User: The target is FliS, a flagellar export chaperone from Bacillota: MDYRNVSNVYKQNQILNATPKKLVVMLYEGAIKNLKLAELSAAEKKIEQTSNALIKAQDIIQELMATLDFKNGGEVAESLNQLYDYFITELINANRSKDPESIKKIRIPLEELRDTWLEI

The starting minibinder is: MSIISRKEEFRRLLKRRYRELKKEIAEKYDLSEKELREATATKVFKHIFGGEKAEEELFERVVKNKDKFGATDEEIAE

Folding the sequences together gives this model.
């Protein structure tokens, strides 16, 4: 048995067998990483890097909004959609101000949401 | 209304939906506590994200945004 072939099959199975929970958490982690970068770069007054990171986080949240199933999710999906909309609004405001404290006020609740998904 | 206030309302609604689905599943099936939690969580995620196509929809979104994940994109196919 070729150990390289076994390793490749194992990686493919992990990707193909990813649960909705794992995939949602991966999207949250991506958004959070960009907010951490934006927060640091804003404190260092790196305007372009801050803007790029905030836009990447915003794009990921917009993708999460696009996956929502309002038919099956009902008021839970509607509440989450409104919450994502508030995140987008605050990201736009933070990108205008370049204030690292404004970014932190977005990052903390997003991290708490990620943790909520991990609890269930 | 603030992000914090909306987050707490969402958490309240989510926990209620989780409890309702957990009760329904427990009444239909004789499952261990671990199996019940896993089945309930799977159903909650599918109800909220993408329905029956949740894995496919979410996977496509992860791949579409791989350039935004930075150094931790080893789980992205391709």
């Amino acid at each position: 048995m070729d150990y390289r072939n076994v390793s490749n099959v194992y990686k493919q199975n992990q990707i193909l067998n990813a649960t909705p929970k794992k995939l949602v958490v991966m999207l949250y982690e991506g958004a959070i990483k960009n907010l951490k970068l934006a927060e640091l770069s804003a404190a260092e007054k790196k305007i372009e890097q801050t803007s790029n990171a905030l836009i990447k986080a915003q794009d990921i949240i917009q993708e999460l909004m696009a996956t929502l199933d309002f038919k099956n999710g009902g008021e839970v999906a509607e509440s989450l959609n409104q919450l994502y909309d508030y995140f987008i609004t605050e990201l736009i405001n933070a990108n205008r101000s370049k204030d690292p404290e404004s970014i932190k006020k977005i990052r903390i609740p997003l991290e708490e949401l990620r943790d909520t998904w991990l609890e269930i | 209304m603030s992000i914090i206030s909306r987050k707490e309302e969402f958490r309240r609604l989510l926990k209620r939906r989780y409890r309702e689905l957990k009760k329904e599943i427990a009444e239909k099936y004789d499952l261990s506590e671990k199996e019940l939690r896993e089945a309930t969580a799977t159903k909650v995620f599918k109800h909220i994200f993408g329905g029956e196509k949740a894995e496919e929809e979410l996977f496509e979104r992860v791949v579409k945004n791989k350039d935004k994940f930075g150094a931790t994109d080893e789980e992205i196919a391709e």

How does it sit?

Model: All structures and binding effects here come from computation, not measurement. The binder's first helix lays Phe10 against target Val76, Leu80, Leu83, Leu113 and Trp117. Its second brings Phe45, Ile48 and Phe49 around that same tryptophan, and its third runs along target Leu23, Leu27, Glu63 and Thr67. This design is our first reference.

User: What does arginine in place of binder Leu58 do?

Model: Predicted binding is unchanged. On the third helix, leucine touches target Pro20, Leu23, Val24 and Thr67. Arginine keeps Thr67 and reaches Leu27, its long stem perhaps standing in for leucine.

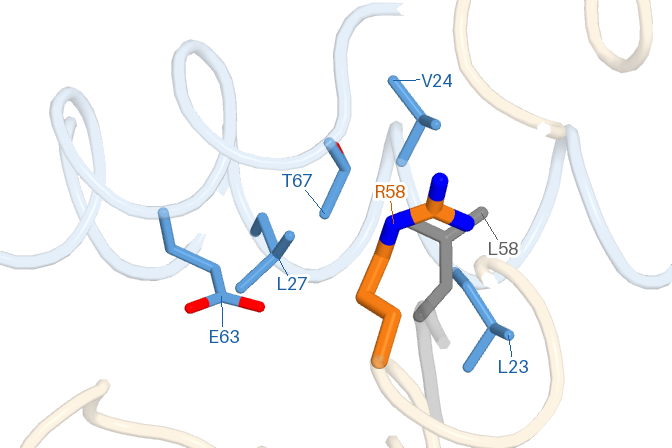
Arginine (orange) in place of binder Leu58 (gray, overlaid on the new pose), with target Leu23, Val24, Leu27 and Thr67 (blue). In every panel, a dashed line is a polar contact in that particular model; some don't hold up in repeat predictions, and the text doesn't count them.

User: And glutamine in place of Met1, isoleucine in place of Leu13 and glutamate in place of Arg16?

Model: Computed binding holds level. Gln1 grazes target Tyr86, and on the first helix Ile13 adds target Val76, while Glu16 gives up the salt bridge to target Glu75.

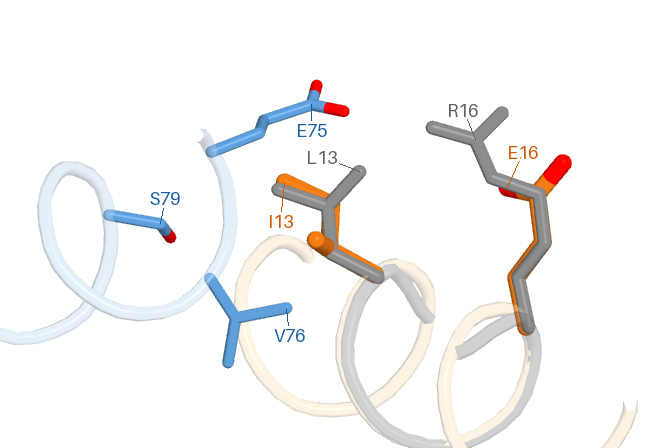
Isoleucine and glutamate in place of Leu13 and Arg16, with target Glu75, Val76 and Ser79.

User: What about arginine in place of both Glu9 and Asn65?

Model: The pair is predicted to be harmless. Arg9 turns a faint contact with target Ser79 into a hydrogen bond, and position 65 trades target Ile60 for a salt bridge with Glu63. Backbone hydrogen bonds lost elsewhere may offset these gains.

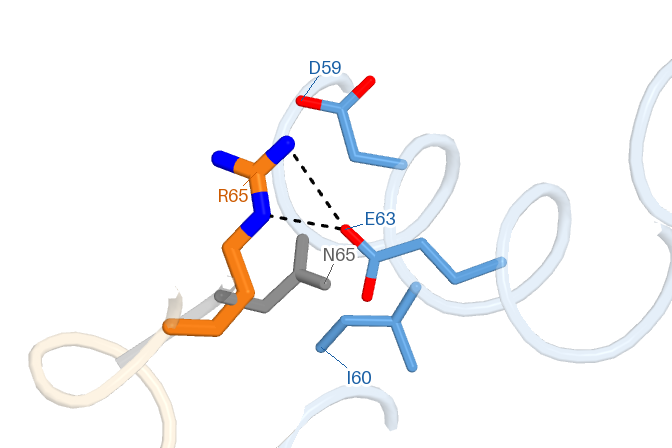
Arginine in place of Asn65, with target Asp59, Ile60 and Glu63.

User: Lysine in place of Arg11, with glutamate in place of Lys68?

Model: This candidate is about as likely to bind, by the model. Lys11 touches target Thr116 without arginine's hydrogen bond. Glu68 leaves target Asn34, Asp59 and Ile60, but its reversed charge pairs with target Lys56.

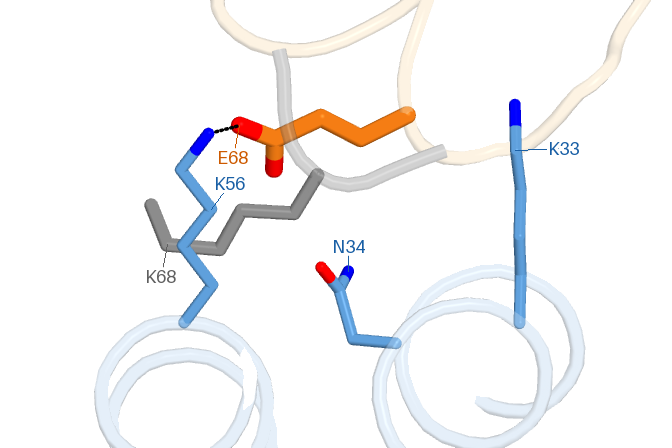
Glutamate in place of Lys68 (overlaid on the new pose), with target Lys33, Asn34 and Lys56.

User: How about threonine in place of Phe45?

Model: Computed binding goes up, and this becomes the reference. The smaller second-helix residue keeps target Pro20, Lys21 and Trp117 while releasing Val24 and Ile120. Binder Phe10 gains target Thr116, and binder Leu14 gains target Val76, so removing the ring may let the first helix settle better.

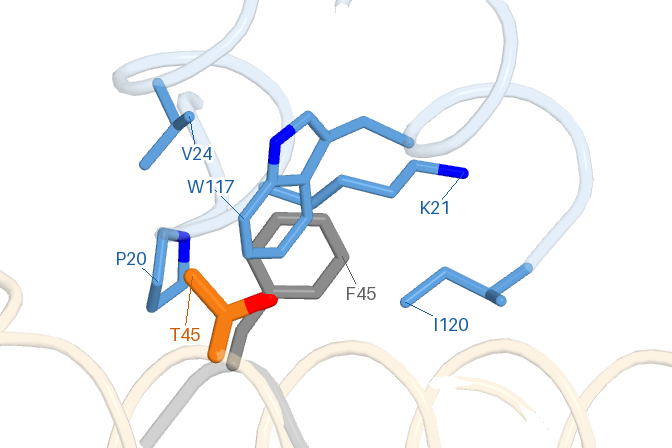
Threonine in place of Phe45, with target Pro20, Lys21, Val24, Trp117 and Ile120.

User: Phenylalanine in place of Leu13?

Model: Predicted binding stays much the same. The ring extends beyond target Glu75 to Val76 and Ser79, but binder Phe10 and Leu14 lose contacts, suggesting that packing is merely redistributed.

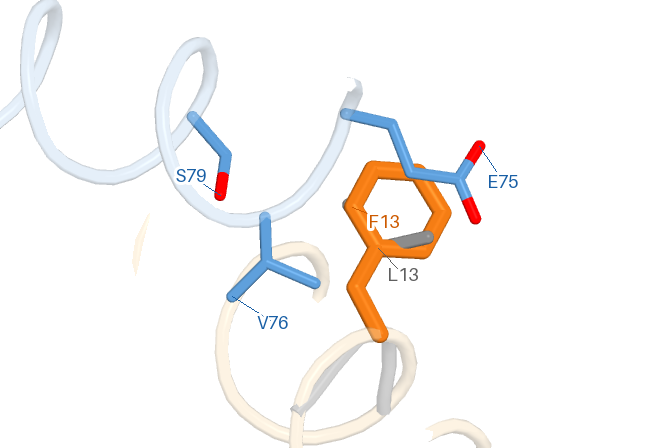
Phenylalanine in place of Leu13, with target Glu75, Val76 and Ser79.

User: What of phenylalanine in place of Leu14, tryptophan in place of Ala41 and serine in place of Phe69?

Model: Predicted binding is greatly reduced. Phe14 exchanges target Ile120 for Thr116. Trp41 spreads across target Lys21, Thr116, Trp117, Glu119 and Ile120, where alanine meets only Ile120. Ser69 abandons target Leu27, Gly30 and Ile60. The new rings may crowd the same patch, though no substitution is isolated.

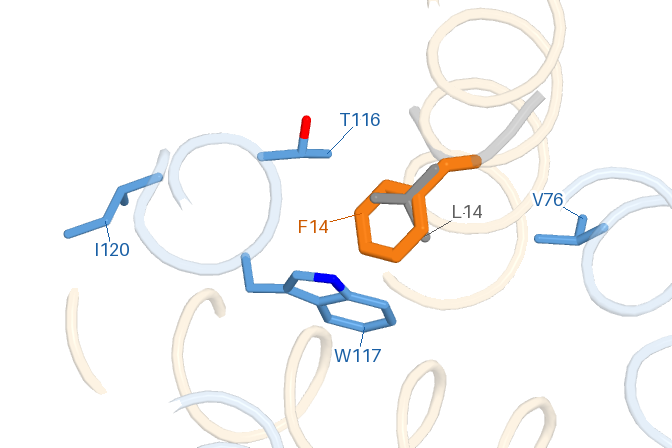
Phenylalanine in place of Leu14, with target Val76, Thr116, Trp117 and Ile120.

User: Tyrosine in place of Leu14, isoleucine in place of Lys15 and arginine in place of the binder's Glu75?

Model: Computed binding goes down. Tyr14 keeps leucine's partners, but Ile15 loses the salt bridge to target Glu119. On the fourth helix, position 75 moves from target Leu37 to Leu40 and Glu44. The lost bridge or the bulk at 14 could each contribute.

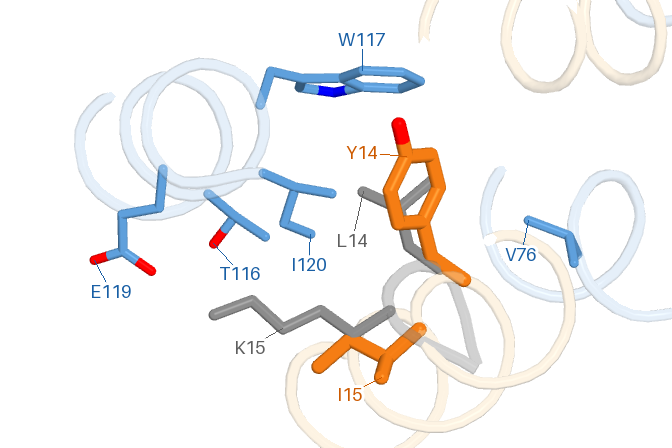
Tyrosine and isoleucine in place of Leu14 and Lys15, with target Val76, Trp117, Glu119 and Ile120.

User: Methionine in place of Leu14, glutamate in place of Lys64 and serine in place of Phe69?

Model: Together they are predicted to be harmless. Flexible Met14 lies against target Thr116, Trp117 and Ile120. Glu64 drops the salt bridge to target Glu63, and Ser69 again has no lasting contact. That tolerance points toward Phe14 or Trp41 as the source of the earlier large drop.

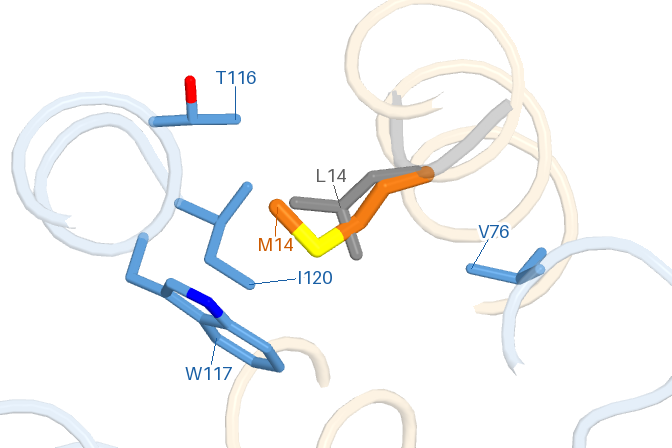
Methionine in place of Leu14, with target Val76, Thr116, Trp117 and Ile120.

User: What happens with tyrosine in place of Lys46 and methionine in place of Glu55?

Model: Predicted binding is improved, and both join the reference. Both positions touch target Pro20 before and after, and its nonpolar ring plausibly prefers these uncharged neighbours. The pose also shifts, bringing binder Leu58 against target Leu27 and Glu63. Neither substitution can take sole credit.

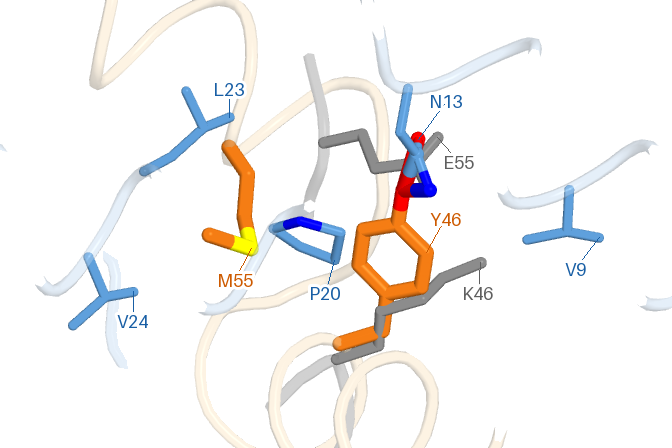
Tyrosine and methionine in place of Lys46 and Glu55, with target Pro20, Leu23 and Val24.

User: And lysine in place of Arg11, alone?

Model: Computed binding hardly moves. Either residue touches target Thr116 and pairs with Glu119, so either positive side chain seems to serve.

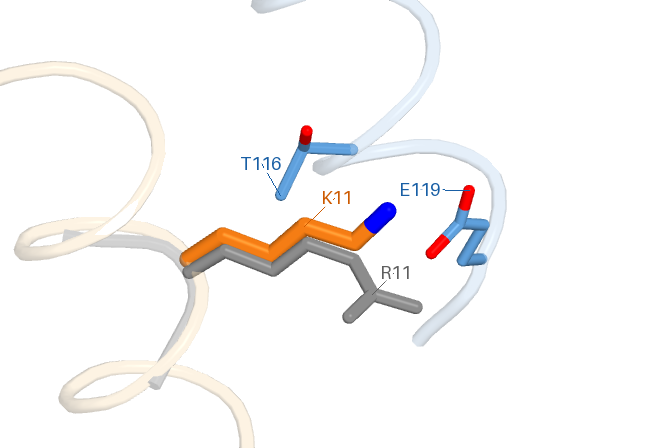
Lysine in place of Arg11, with target Thr116 and Glu119.

User: Tyrosine in place of Ala39?

Model: Predicted binding is unchanged. This second-helix alanine only brushes target Val6, and the larger ring finds no stable partner.

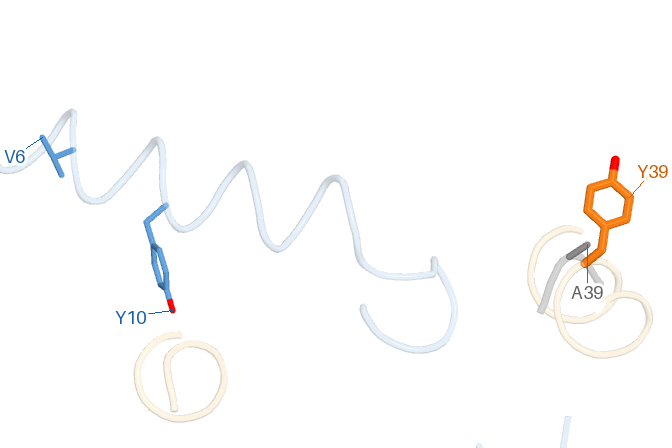
Tyrosine in place of Ala39, with target Val6 and Tyr10.

User: Methionine in place of Glu74?

Model: By the model, binding is about equally likely. This fourth-helix glutamate has no lasting target contact, and methionine just skims target Gly30.

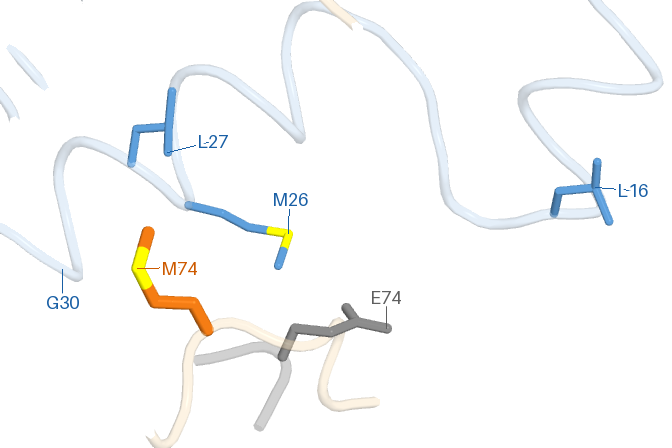
Methionine in place of Glu74, with target Met26, Leu27 and Gly30.

User: Asparagine in place of His47?

Model: The substitution is predicted to be harmless. Asparagine adds contact with target Asn72 and keeps the hydrogen bond to Gly73, which joins backbones and so probably depends little on the side chain.

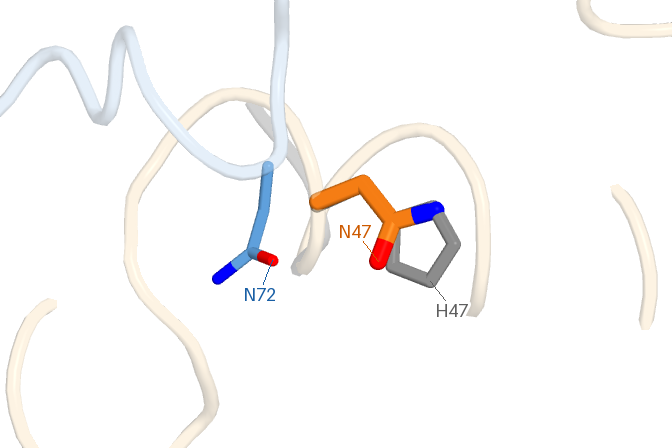
Asparagine in place of His47, with target Asn72.

User: How about tyrosine in place of Ala39, isoleucine in place of Thr45 and leucine in place of Phe49?

Model: This candidate is less likely to bind, by the model. Leu49 keeps target Thr67 and Leu68 but loses the ring's contacts with Val24, Leu64, Leu80, Tyr84 and Trp117, probably leaving a hydrophobic pocket underfilled. Tyr39 is neutral alone, but Ile45, which adds target Ile120, may share the blame.

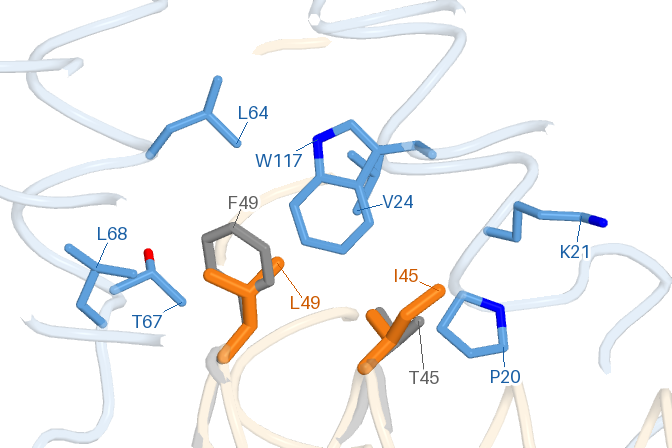
Leucine and isoleucine in place of Phe49 and Thr45, with target Pro20, Val24, Leu64, Leu68 and Trp117.

User: Arginine in place of Glu9, leucine in place of Ala71 and asparagine in place of Glu78?

Model: Computed binding goes up, making this the reference. Arg9 takes over from binder Arg16 in pairing with target Glu75. In a loop, Leu71 lightly touches target Met26, Leu27 and Gly30 as well as alanine's partner Lys33, which gains a hydrogen bond to the backbone of binder Gly70. Position 78 stays without a partner. Arg9 also appears in a neutral candidate, so Leu71 may matter, but the credit is unresolved.

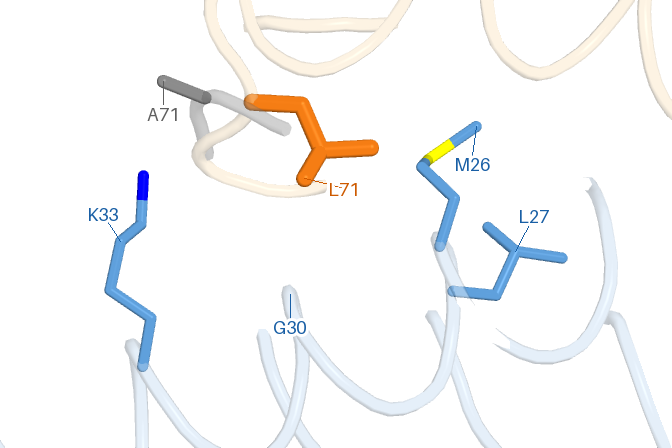
Leucine in place of Ala71, with target Met26, Leu27, Gly30 and Lys33.

User: Phenylalanine in place of Lys7?

Model: Predicted binding stays level. The first-helix ring gives up target Pro109 and the salt bridge to Glu112 but reaches Leu113 and Thr116, apparently an even trade.

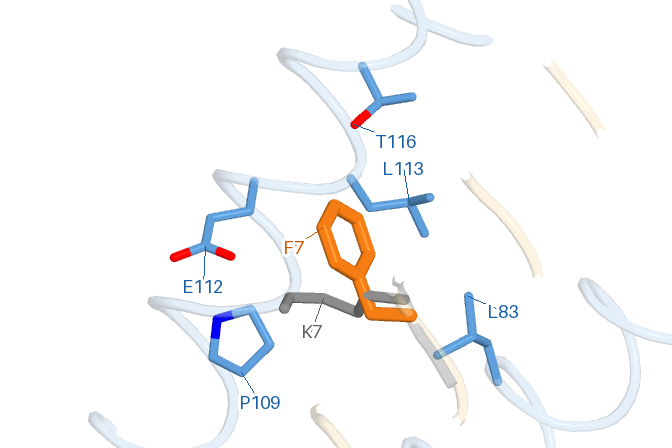
Phenylalanine in place of Lys7, with target Pro109, Glu112, Leu113 and Thr116.

User: Which design comes out best?

Model: The one carrying Arg9, Thr45, Tyr46, Met55, Leu71 and Asn78, with a confidently modelled interface and predicted binding far above the start: MSIISRKERFRRLLKRRYRELKKEIAEKYDLSEKELREATATKVTYHIFGGEKAMEELFERVVKNKDKFGLTDEEIAN

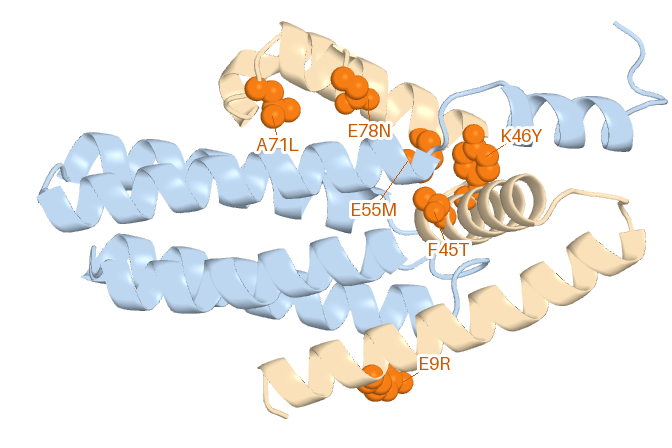
The final complex, with the target pale blue, the binder pale orange and substituted side chains as orange spheres.

User: What does this target want from a binder?

Model: The predictions favor a hydrophobic core of binder Phe10, Ile48 and Phe49 around target Trp117, though the case for Phe10 and Ile48 rests on contacts alone. Beside it, they favor threonine over phenylalanine at 45, leucine or methionine at 14, and Tyr46 with Met55 against target Pro20. At the rim, the best design sets positive side chains at 9, 11 and 15 against target Glu75 and Glu119, and leucine at 71 near target Leu27, although several salt bridges prove dispensable.

The changes to avoid, each seen only in combination, are aromatic bulk at binder positions 14 and 41, loss of the charge at 15, and shrinking Phe49 to leucine.